# Antibody Fv mutations against an AraC-like DNA-binding protein

The target was an AraC-like DNA-binding protein from Luteibacter rhizovicinus, possibly a single domain of it.

Target sequence: MPAIDPRYRRIKSYIEKNLDDSELDAASIQAVFGLSRATLYRLFDEVGGITRYIRDSRLTAAYNHLQQHPSCNLTWLLYELGFASERQFQRSFRARFGVSPAQWRERCRHREDGYECVLDFA

Starting Fv, numbered sequentially along each chain: VH: QVQLVQSGAEVKKPGASVKVSCKASGYSFANQFMNWVRQAPGQGLEWIGVILAPISETWLDQKFKDRVTITVDKSTSTAYMELSSLRSEDTAVYYCARGRVLFPEKNYWGQGTLVTVSS VL: EIVLTQSPATLSLSPGERATLSCRASESVSSGGTNYLNWFQQKPGQPPKLLIHAGSTLKSGVPSRFSGSGSGTDFTLTISSLEPEDFAVYFCQQIYKLPLTFGGGTKVEIK

Structure prediction before any mutation:
């Protein structure tokens, strides 16, 4: 049922475009969309709550990026996706996927390319 | 609203140093990259380097390695670029910039700081 | 160092004409199906403004008359019908390897 509410889809899109903001949380989303806490939590109830949704979205993005770019610098990736520290990233990733980011990267390594993820700016 | 605000124009003599500041607002600076780019009058753009604020780690273009220091002050959300042993060819507009591969819509540039090096 | 060569250096055209700008890289800036090349527009006294990322994806709010194409070492920016505000300098930028590098620019000027 949350997929039918247009506010749910707008908030999902906003989260995906702002995962880089380490201060993205329920309160900041409430401010942007003019929503009560109760309404926001109800919209995301079926996916385990807004806080869990944000965390899982970041972890999924990291997992998929490492699959596509196994030479990616992990320090760049975790800060690009709004994790507060390497410790937080490592612990959350292992809890979600059962392996460390480095182990997942090594399993995905199938080619030798020179792409340097940490250095992709400006 | 993300904003990068740089320090004002500077006039320097050859051999001096200049330190340009870039204050970030409207996003979480403490976990972010900040690039420095310059543009001599009527010329193209030249990347100087980048800092990763959380760990204060820098990557510099080799042509600047011995003359440039890039730093951050997380408590004021301000990045700094210091260029030493100034020459006339260092006369340029210096920009701080934030660009994103995974968040490509988040491309932000400071207004620029003109540094003039003249005798 | 990846050298980006833009051509022509100057493109003199009238409003309503089609502009085609070239950027050639000294080595591939593509990996994993992604093109690590951006296009910027710059007007006098202003910082560069991002138009296109990933070789062909328009930044939100950029008019549809702008398009980007290419892969590997050869990239093109096309302006289908020039408007008065499009007369500016255009830079390509690679973000594949350090040091990050820019092309020398193409000035699009009114004939």
């Amino acid at each position: 049922m949350p997929a039918i509410d247009p506010r749910y889809r707008r908030i999902k899109s906003y989260i995906e475009k702002n995962l880089d903001d380490s201060e993205l949380d329920a309160a900041s989303i409430q401010a942007v969309f003019g929503l009560s806490r109760a309404t926001l939590y109800r919209l995301f109830d079926e996916v385990g709550g807004i806080t869990r949704y944000i965390r899982d979205s970041r972890l999924t993005a990291a997992y998929n990026h490492l699959q596509q770019h196994p030479s990616c610098n992990l320090t760049w990736l975790l800060y690009e996706l709004g994790f507060a520290s390497e410790r937080q990233f490592q612990r959350s990733f292992r809890a979600r996927f059962g392996v460390s980011p480095a182990q997942w990267r090594e399993r995905c390594r199938h080619r030798e390319d020179g792409y340097e993820c940490v250095l992709d700016f400006a | 609203q993300v904003q990068l605000v740089q320090s004002g124009a500077e006039v320097k003599k050859p051999g001096a140093s200049v330190k340009v500041s870039c204050k970030a607002s409207g996003y979480s600076f403490a976990n972010q990259f900040m690039n420095w780019v310059r543009q001599a009058p009527g010329q193209g753009l030249e990347w100087i380097g980048v800092i990763l604020a959380p760990i204060s780690e820098t990557w510099l273009d080799q042509k600047f390695k011995d003359r440039v220091t890039i730093t951050v002050d997380k408590s004021t959300s301000t990045a700094y670029m210091e260029l030493s042993s100034l020459r006339s060819e260092d006369t340029a507009v210096y920009y701080c910039a934030r660009g994103r591969v995974l968040f490509p819509e988040k491309n932000y540039w400071g207004q620029g700081t003109l540094v003039t090096v003249s005798s | 160092e990846i050298v980006l060569t833009q051509s022509p250096a100057t493109l003199s055209l009238s409003p309503g004409e089609r502009a085609t700008l070239s950027c050639r890289a000294s080595e591939s800036v593509s990996s994993g199906g992604t093109n690590y090349l951006n296009w910027f527009q710059q007007k006098p006294g202003q910082p560069p403004k991002l138009l296109i990322h990933a070789g062909s994806t328009l930044k939100s709010g950029v008019p549809s008359r702008f398009s980007g194409s290419g892969s590997g070492t050869d990239f093109t920016l096309t302006i289908s019908s020039l408007e008065p505000e499009d007369f500016a300098v255009y830079f390509c930028q690679q973000i594949y390897k350090l040091p990050l590098t820019f092309g020398g620019g193409t000035k699009v000027e009114i004939k």

All structures and effects on binding here were computed from predicted interfaces, not measured.

## Light-chain tyrosine 96 to tryptophan and leucine 98 to isoleucine

Tyr96 lay against target Tyr115, while Leu98 had no lasting contact. With these mutations, predicted binding stayed put. Trp96 kept the same aromatic partner and Ile98 found none, as might be expected of conservative swaps.

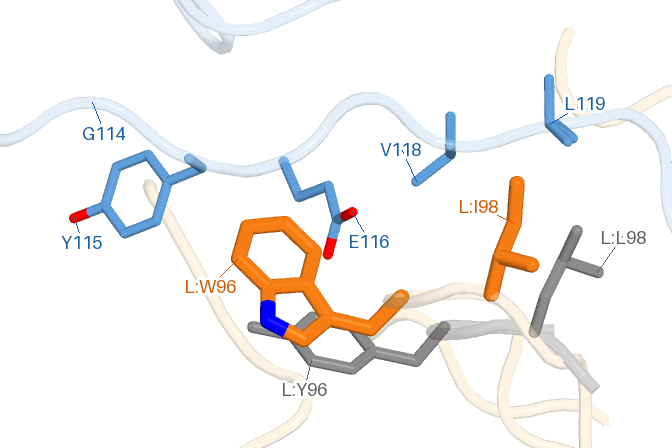
Light-chain positions 96 and 98 near target Tyr115, with old side chains gray, new ones orange and target residues blue. Throughout, dashed lines are the polar contacts of just the one model drawn; the discussion ignores those that don't recur across predictions.

## Heavy-chain leucine 102 to asparagine, light-chain tyrosine 96 to tryptophan

Leu102 nestled against target Glu80 and Leu81, its backbone hydrogen-bonding to Glu80, and Tyr96 touched target Tyr115. The pair left the Fv a far weaker predicted binder, with no reliable placement. Trp96 had just been tolerated, so the likelier cause was polar asparagine in a hydrophobic spot.

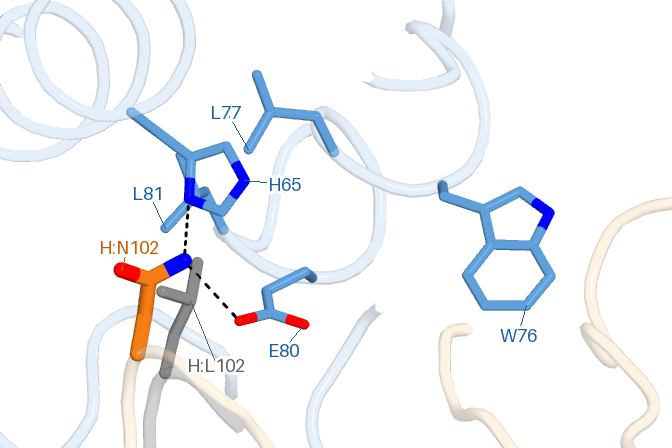
Heavy-chain leucine 102 to asparagine, near target Glu80 and Leu81.

## Heavy-chain phenylalanine 103 to arginine, light-chain isoleucine 95 to asparagine

Phe103 contacted target Lys17, Leu19, Asp20, Glu80 and Leu81, while Ile95 had no regular partner. Against the running best, this variant was predicted to bind about the same. The Fv shifted, and Arg103 hydrogen-bonded to the backbone of target Glu16 and Lys17. These bonds and new contacts with target Trp76 may have offset the lost ring.

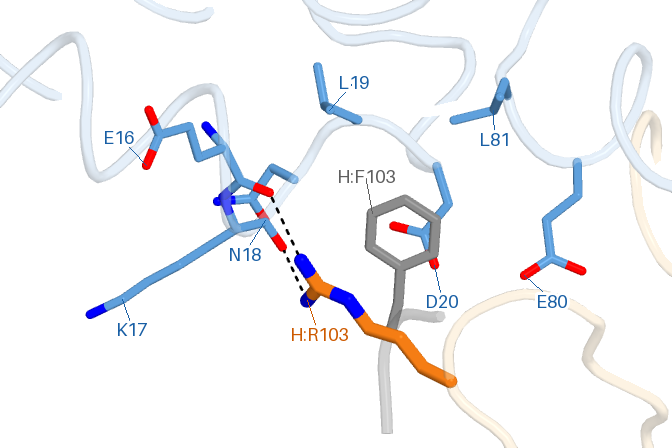
Heavy-chain phenylalanine 103 to arginine, near target Glu16, Lys17 and Leu19.

## Heavy-chain proline 54 to arginine and valine 101 to asparagine

Pro54 rested on target Tyr79, and Val101 grazed target Trp76, Glu80 and Tyr115. Predicted binding fell sharply, and the Fv could not be placed with confidence. Both mutations put polar groups beside aromatic surface, so either could have been responsible.

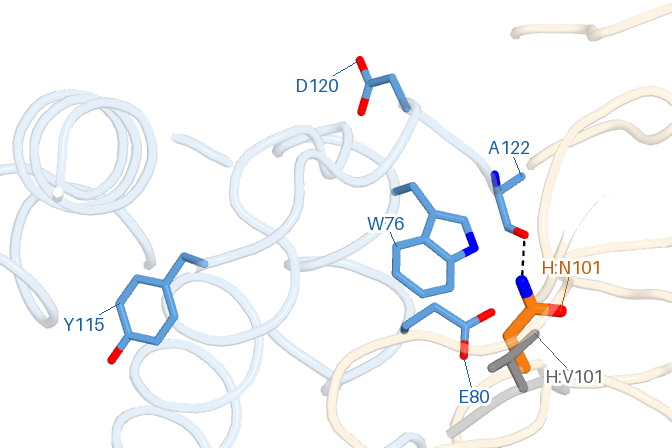
Heavy-chain valine 101 to asparagine, near target Trp76 and Glu80.

## Light-chain lysine 97 to asparagine and leucine 100 to threonine

Lys97 brushed target Glu116, and Leu100 made no consistent contact. The mutations left an equally good predicted binder. Neither new residue engaged the target, which probably explains the tolerance.

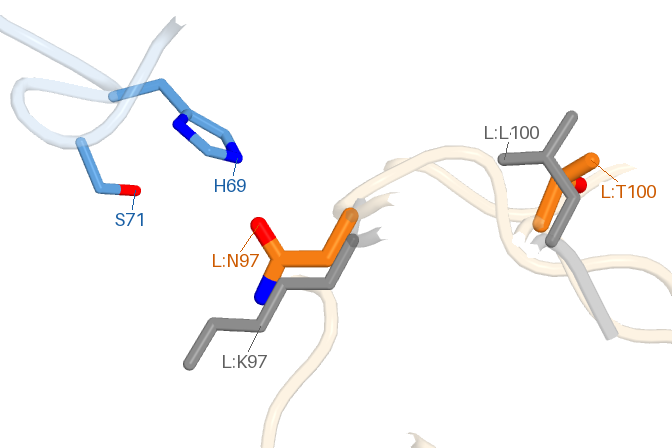
Light-chain positions 97 and 100 near target His69 and Ser71, with the old binder laid onto the new pose.

## Heavy-chain glutamine 32 to proline and arginine 100 to glycine

Gln32 hydrogen-bonded to the backbone of target Asp20, and Arg100 formed salt bridges with target Asp20 and Glu80. This variant was predicted to bind far tighter and became the running best. The Fv shifted, Pro32 settled on target Tyr79, and heavy-chain Phe33 reached target Glu80, which Gly100 only skimmed. Removing the long arginine may have allowed a fit worth more than its salt bridges, though neither mutation was tested alone.

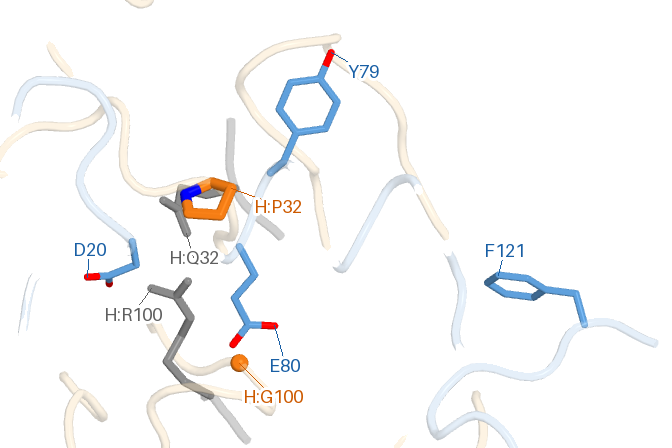
Heavy-chain arginine 100 to glycine and glutamine 32 to proline, near target Asp20, Tyr79 and Glu80.

## Heavy-chain proline 54 to threonine, arginine 98 to lysine and leucine 102 to threonine

Pro54 touched target Tyr79, Arg98 now formed a salt bridge with target Asp20, and Leu102 contacted target His65, Glu80 and Leu81. Predicted binding went down. Thr54 kept its contact, but Lys98 lost the bridge, and Thr102 lost His65 while adding a hydrogen bond to Glu80. Either loss could have mattered.

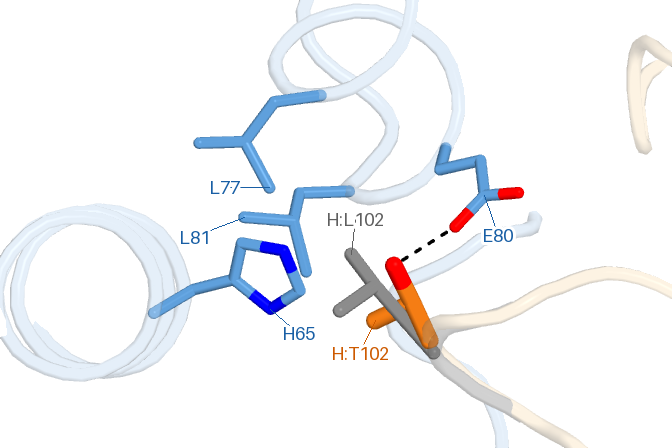
Heavy-chain leucine 102 to threonine, near target His65, Glu80 and Leu81.

## Heavy-chain valine 101 to leucine, light-chain serine 31 to arginine and leucine 98 to phenylalanine

Val101's backbone bonded to target Glu80, Ser31 grazed target His69, and Leu98 had no steady partner. The mutations left the Fv about as good a predicted binder. Leu101 and Phe98 reached target Trp76 and Val118, and Arg31 formed salt bridges with target Glu112 and Asp120. Heavy-chain Leu102, however, lost target His65 and Leu81, perhaps cancelling the gains.

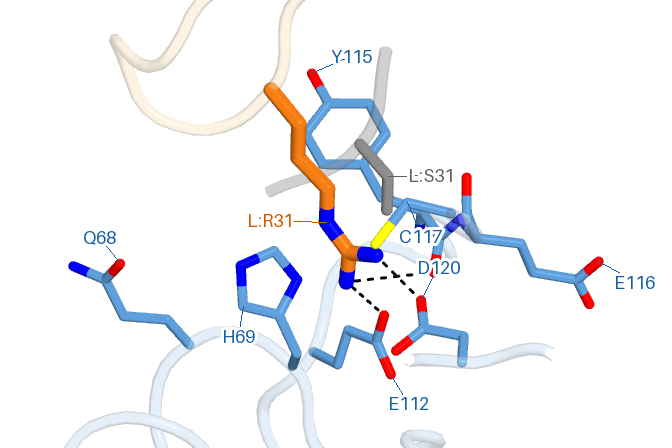
Light-chain serine 31 to arginine, near target Glu112, Tyr115 and Asp120.

## Heavy-chain leucine 102 to isoleucine and phenylalanine 103 to valine, light-chain serine 31 to glycine

Leu102 and Phe103 flanked target Glu80 and Leu81, and Ser31 brushed target His69. Versus the running best, the variant was predicted to bind far more weakly. Ile102 kept leucine's contacts and Gly31 stayed peripheral, but Val103 no longer reached target Leu19 or Leu81. That lost hydrophobic coverage was the likeliest cause.

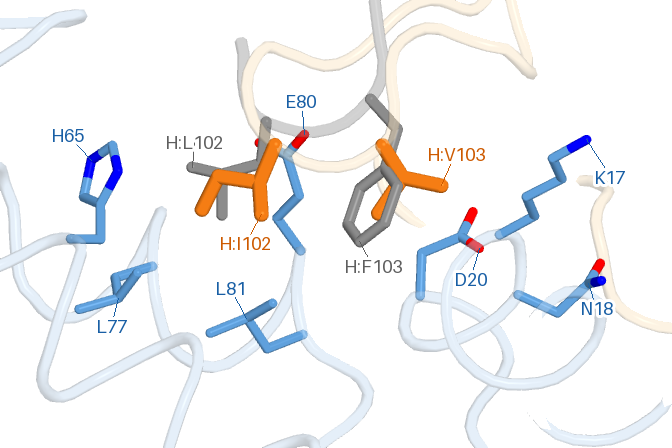
Heavy-chain phenylalanine 103 to valine and leucine 102 to isoleucine, near target Lys17, Glu80 and Leu81.

## Heavy-chain asparagine 31 to leucine and valine 101 to isoleucine, light-chain leucine 100 to phenylalanine

Asn31 hydrogen-bonded to target Asp20, Val101's backbone bonded to target Glu80, and Leu100 lacked a partner. Predicted binding went up, making this the running best. Leu31 gave up its bond, but Ile101 and Phe100 both met target Trp76, plausibly burying more of its ring. New hydrogen bonds also joined heavy-chain Phe103's backbone to Glu80, and light-chain Ser31 and Gly32 to the backbone of target Gln68.

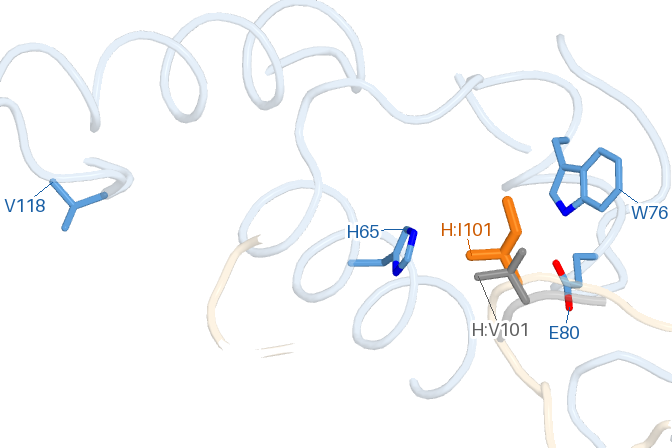
Heavy-chain valine 101 to isoleucine, near target Trp76 and Glu80.

## Heavy-chain phenylalanine 29 to tyrosine and phenylalanine 103 to lysine

Phe29 grazed target Glu23, while Phe103 spanned target Lys17, Leu19, Asp20, Glu80 and Leu81. The pair left a much weaker predicted binder. Tyr29 made no lasting contact, and Lys103 held only target Glu16 and Lys17. Arginine had done likewise without penalty in the starting design, so the newer pose may have depended more on the ring.

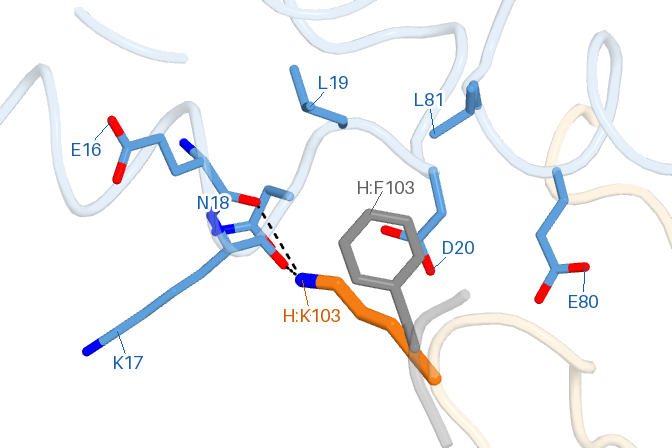
Heavy-chain phenylalanine 103 to lysine, near target Glu16, Lys17 and Leu19.

## Heavy-chain isoleucine 55 to leucine, light-chain serine 31 to arginine and phenylalanine 100 to methionine

Ile55 touched target Tyr79, Ser31 bonded to the backbone of target Gln68, and Phe100 lay on target Trp76. Compared with the running best, the variant was predicted to bind far more weakly. Leu55 kept its contact, Met100 lost Trp76, and Arg31 turned to target Tyr115. Both Gln68 bonds vanished, a possible cost absent when Arg31 was tolerated earlier.

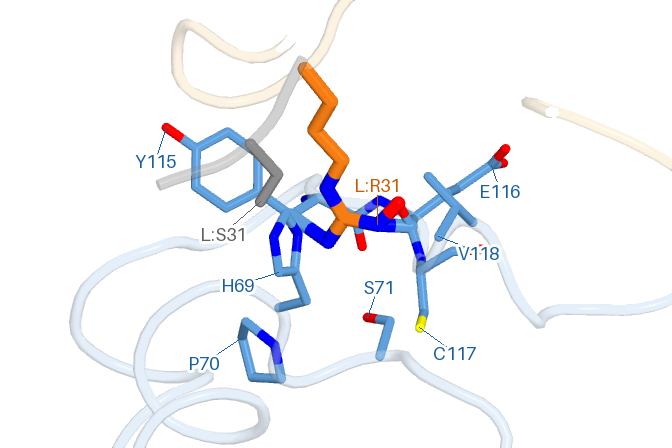
Light-chain serine 31 to arginine, near target His69 and Tyr115.

## Heavy-chain phenylalanine 33 to tryptophan and lysine 106 to tyrosine, light-chain glycine 32 to histidine

Phe33 contacted target Trp76 and Glu80, Lys106 bonded to target Lys17, Asn18 and Asp20, and Gly32 paired with the backbone of target Gln68. Predicted binding dropped steeply, and no dependable pose emerged. Crowding by larger rings or loss of the Asp20 salt bridge could have been the reason.

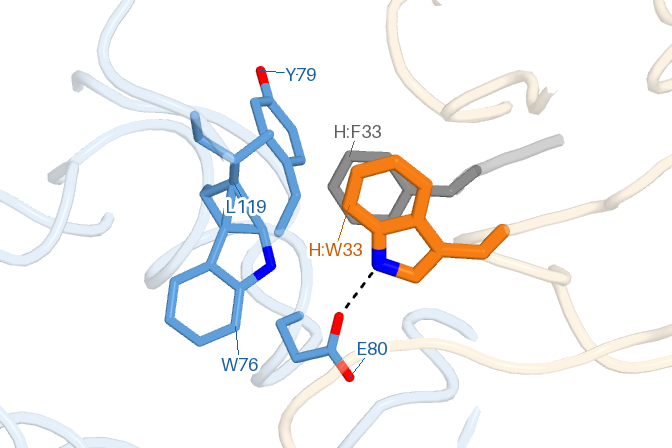
Heavy-chain phenylalanine 33 to tryptophan, near target Trp76, Tyr79 and Glu80.

## Heavy-chain isoleucine 101 to tyrosine and leucine 102 to tyrosine

Ile101 touched target Trp76, and Leu102 sat among target His65, Leu77, Glu80 and Leu81. The mutations left a weaker predicted binder. The tyrosines kept these contacts and added target Ala61, but heavy-chain Phe103 lost Leu81 and Lys106 lost its bond to target Asn18. The extra bulk may have displaced these neighbors.

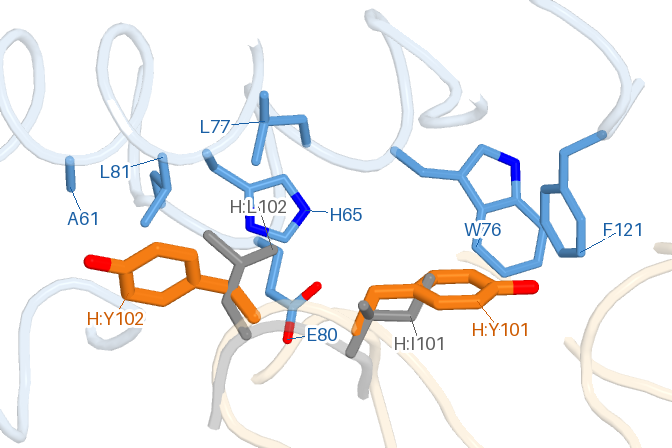
Heavy-chain isoleucine 101 and leucine 102 to tyrosine, near target His65, Trp76 and Leu81.

## Heavy-chain phenylalanine 103 to tryptophan, light-chain glycine 32 to asparagine and threonine 34 to asparagine

Phe103 lay between target Leu19 and Leu81, Gly32 bonded to target Gln68, and Thr34 brushed it. Set against the running best, the variant was predicted to bind more weakly. Asn32 met target Pro70 and Asn34 bonded to Gln68, but Trp103 lost Leu81. The Fv shifted and heavy-chain residues 101 and 102 lost their backbone bonds to target Glu80, perhaps because tryptophan was too large.

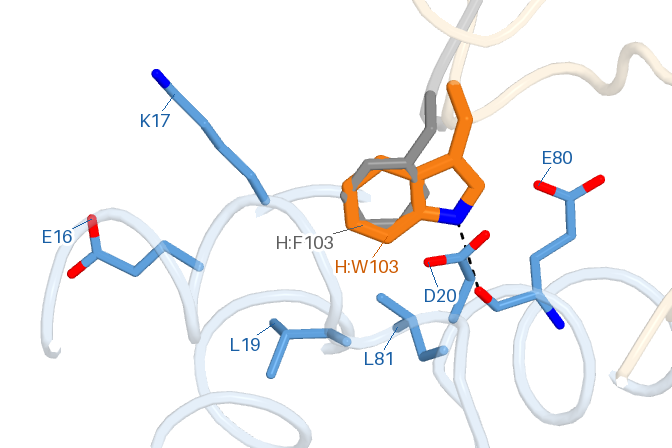
Heavy-chain phenylalanine 103 to tryptophan, near target Leu19, Glu80 and Leu81.

## Heavy-chain phenylalanine 29 to arginine, light-chain glycine 32 to threonine

Phe29 skimmed target Glu23, and Gly32 bonded to the backbone of target Gln68. Predicted binding held level. Arg29 found no partner, while Thr32 traded the bond for contact with Gln68 and target Arg111, apparently an even exchange.

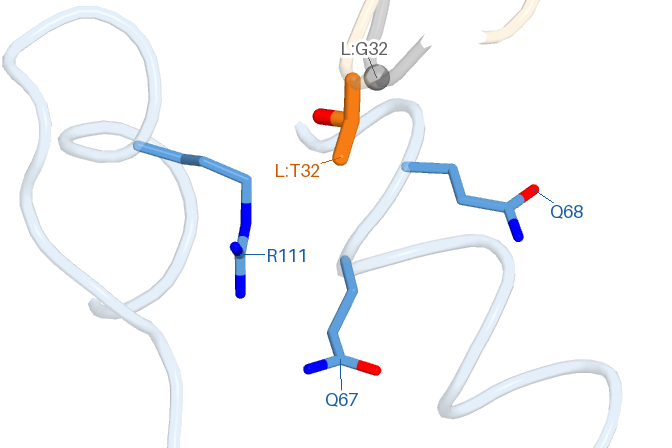
Light-chain glycine 32 to threonine, near target Gln68 and Arg111.

## Heavy-chain glycine 99 to methionine, light-chain asparagine 35 to serine

Gly99 grazed target Trp76, and Asn35 had no steady contact. The pair left a stronger predicted binder and became the running best. Neither new residue gained a contact, but heavy-chain Phe33 reached target Tyr79 and Trp59 reached target Thr75. The effect may have been indirect, as the mutated residues' own contacts did not explain it.

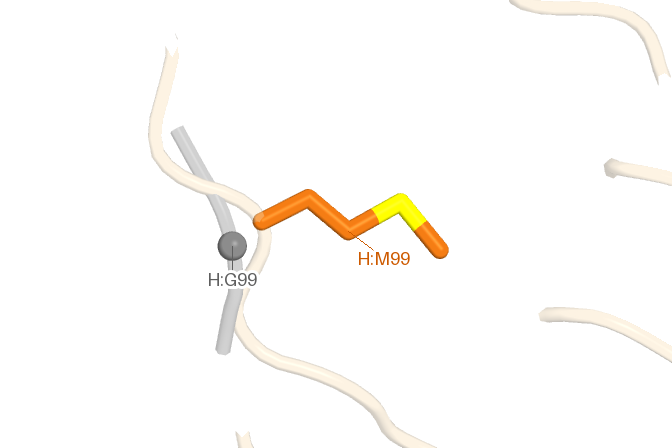
Heavy-chain glycine 99 to methionine, with no target residue close enough to draw.

## The final design

The last variant was the best overall, with a confidently modelled interface and far stronger predicted binding than the start. It carried heavy-chain Leu31, Pro32, Met99, Gly100 and Ile101, and light-chain Ser35 and Phe100.

Final sequence: VH: QVQLVQSGAEVKKPGASVKVSCKASGYSFALPFMNWVRQAPGQGLEWIGVILAPISETWLDQKFKDRVTITVDKSTSTAYMELSSLRSEDTAVYYCARMGILFPEKNYWGQGTLVTVSS VL: EIVLTQSPATLSLSPGERATLSCRASESVSSGGTSYLNWFQQKPGQPPKLLIHAGSTLKSGVPSRFSGSGSGTDFTLTISSLEPEDFAVYFCQQIYKLPFTFGGGTKVEIK

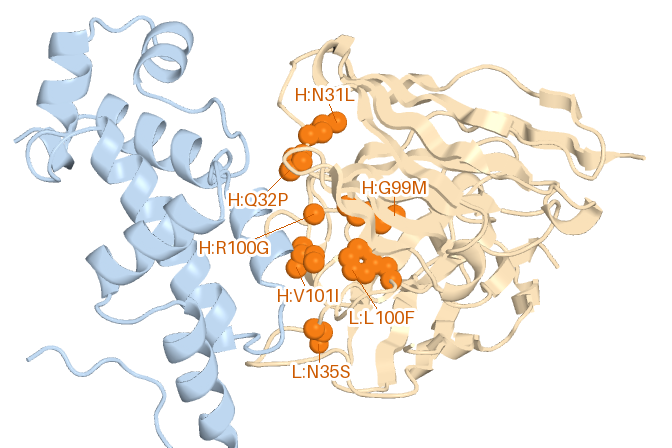
The final complex, target pale blue and binder pale orange, with side chains that differ from the start as orange spheres.

## What this target wants from a binder

The predictions favored nonpolar cover for two target rings. Tyr79 was met by heavy-chain Pro32, Phe33, Leu52, Pro54 and Ile55, and Trp76 by heavy-chain Phe33, Val50, Trp59 and Ile101 and light-chain Phe100.

At the center, they favored heavy-chain Gly100, leucine at 102 and phenylalanine at 103, with the backbone of residues 101 to 103 hydrogen-bonding to target Glu80 and the two larger side chains sharing target Leu81. Around this, heavy-chain Arg98 and Lys106 supplied positive charge for target Asp20, and small light-chain residues at 31 and 32 bonded to the backbone of target Gln68.

The predictions argued against replacing heavy-chain Leu102 or Phe103 with smaller, bulkier or polar residues, with arginine at 103 tolerated only in the starting design. Extra salt bridges at the edge brought no predicted gain when central packing was lost. Because mutations always came in groups, each single-position preference remained an inference.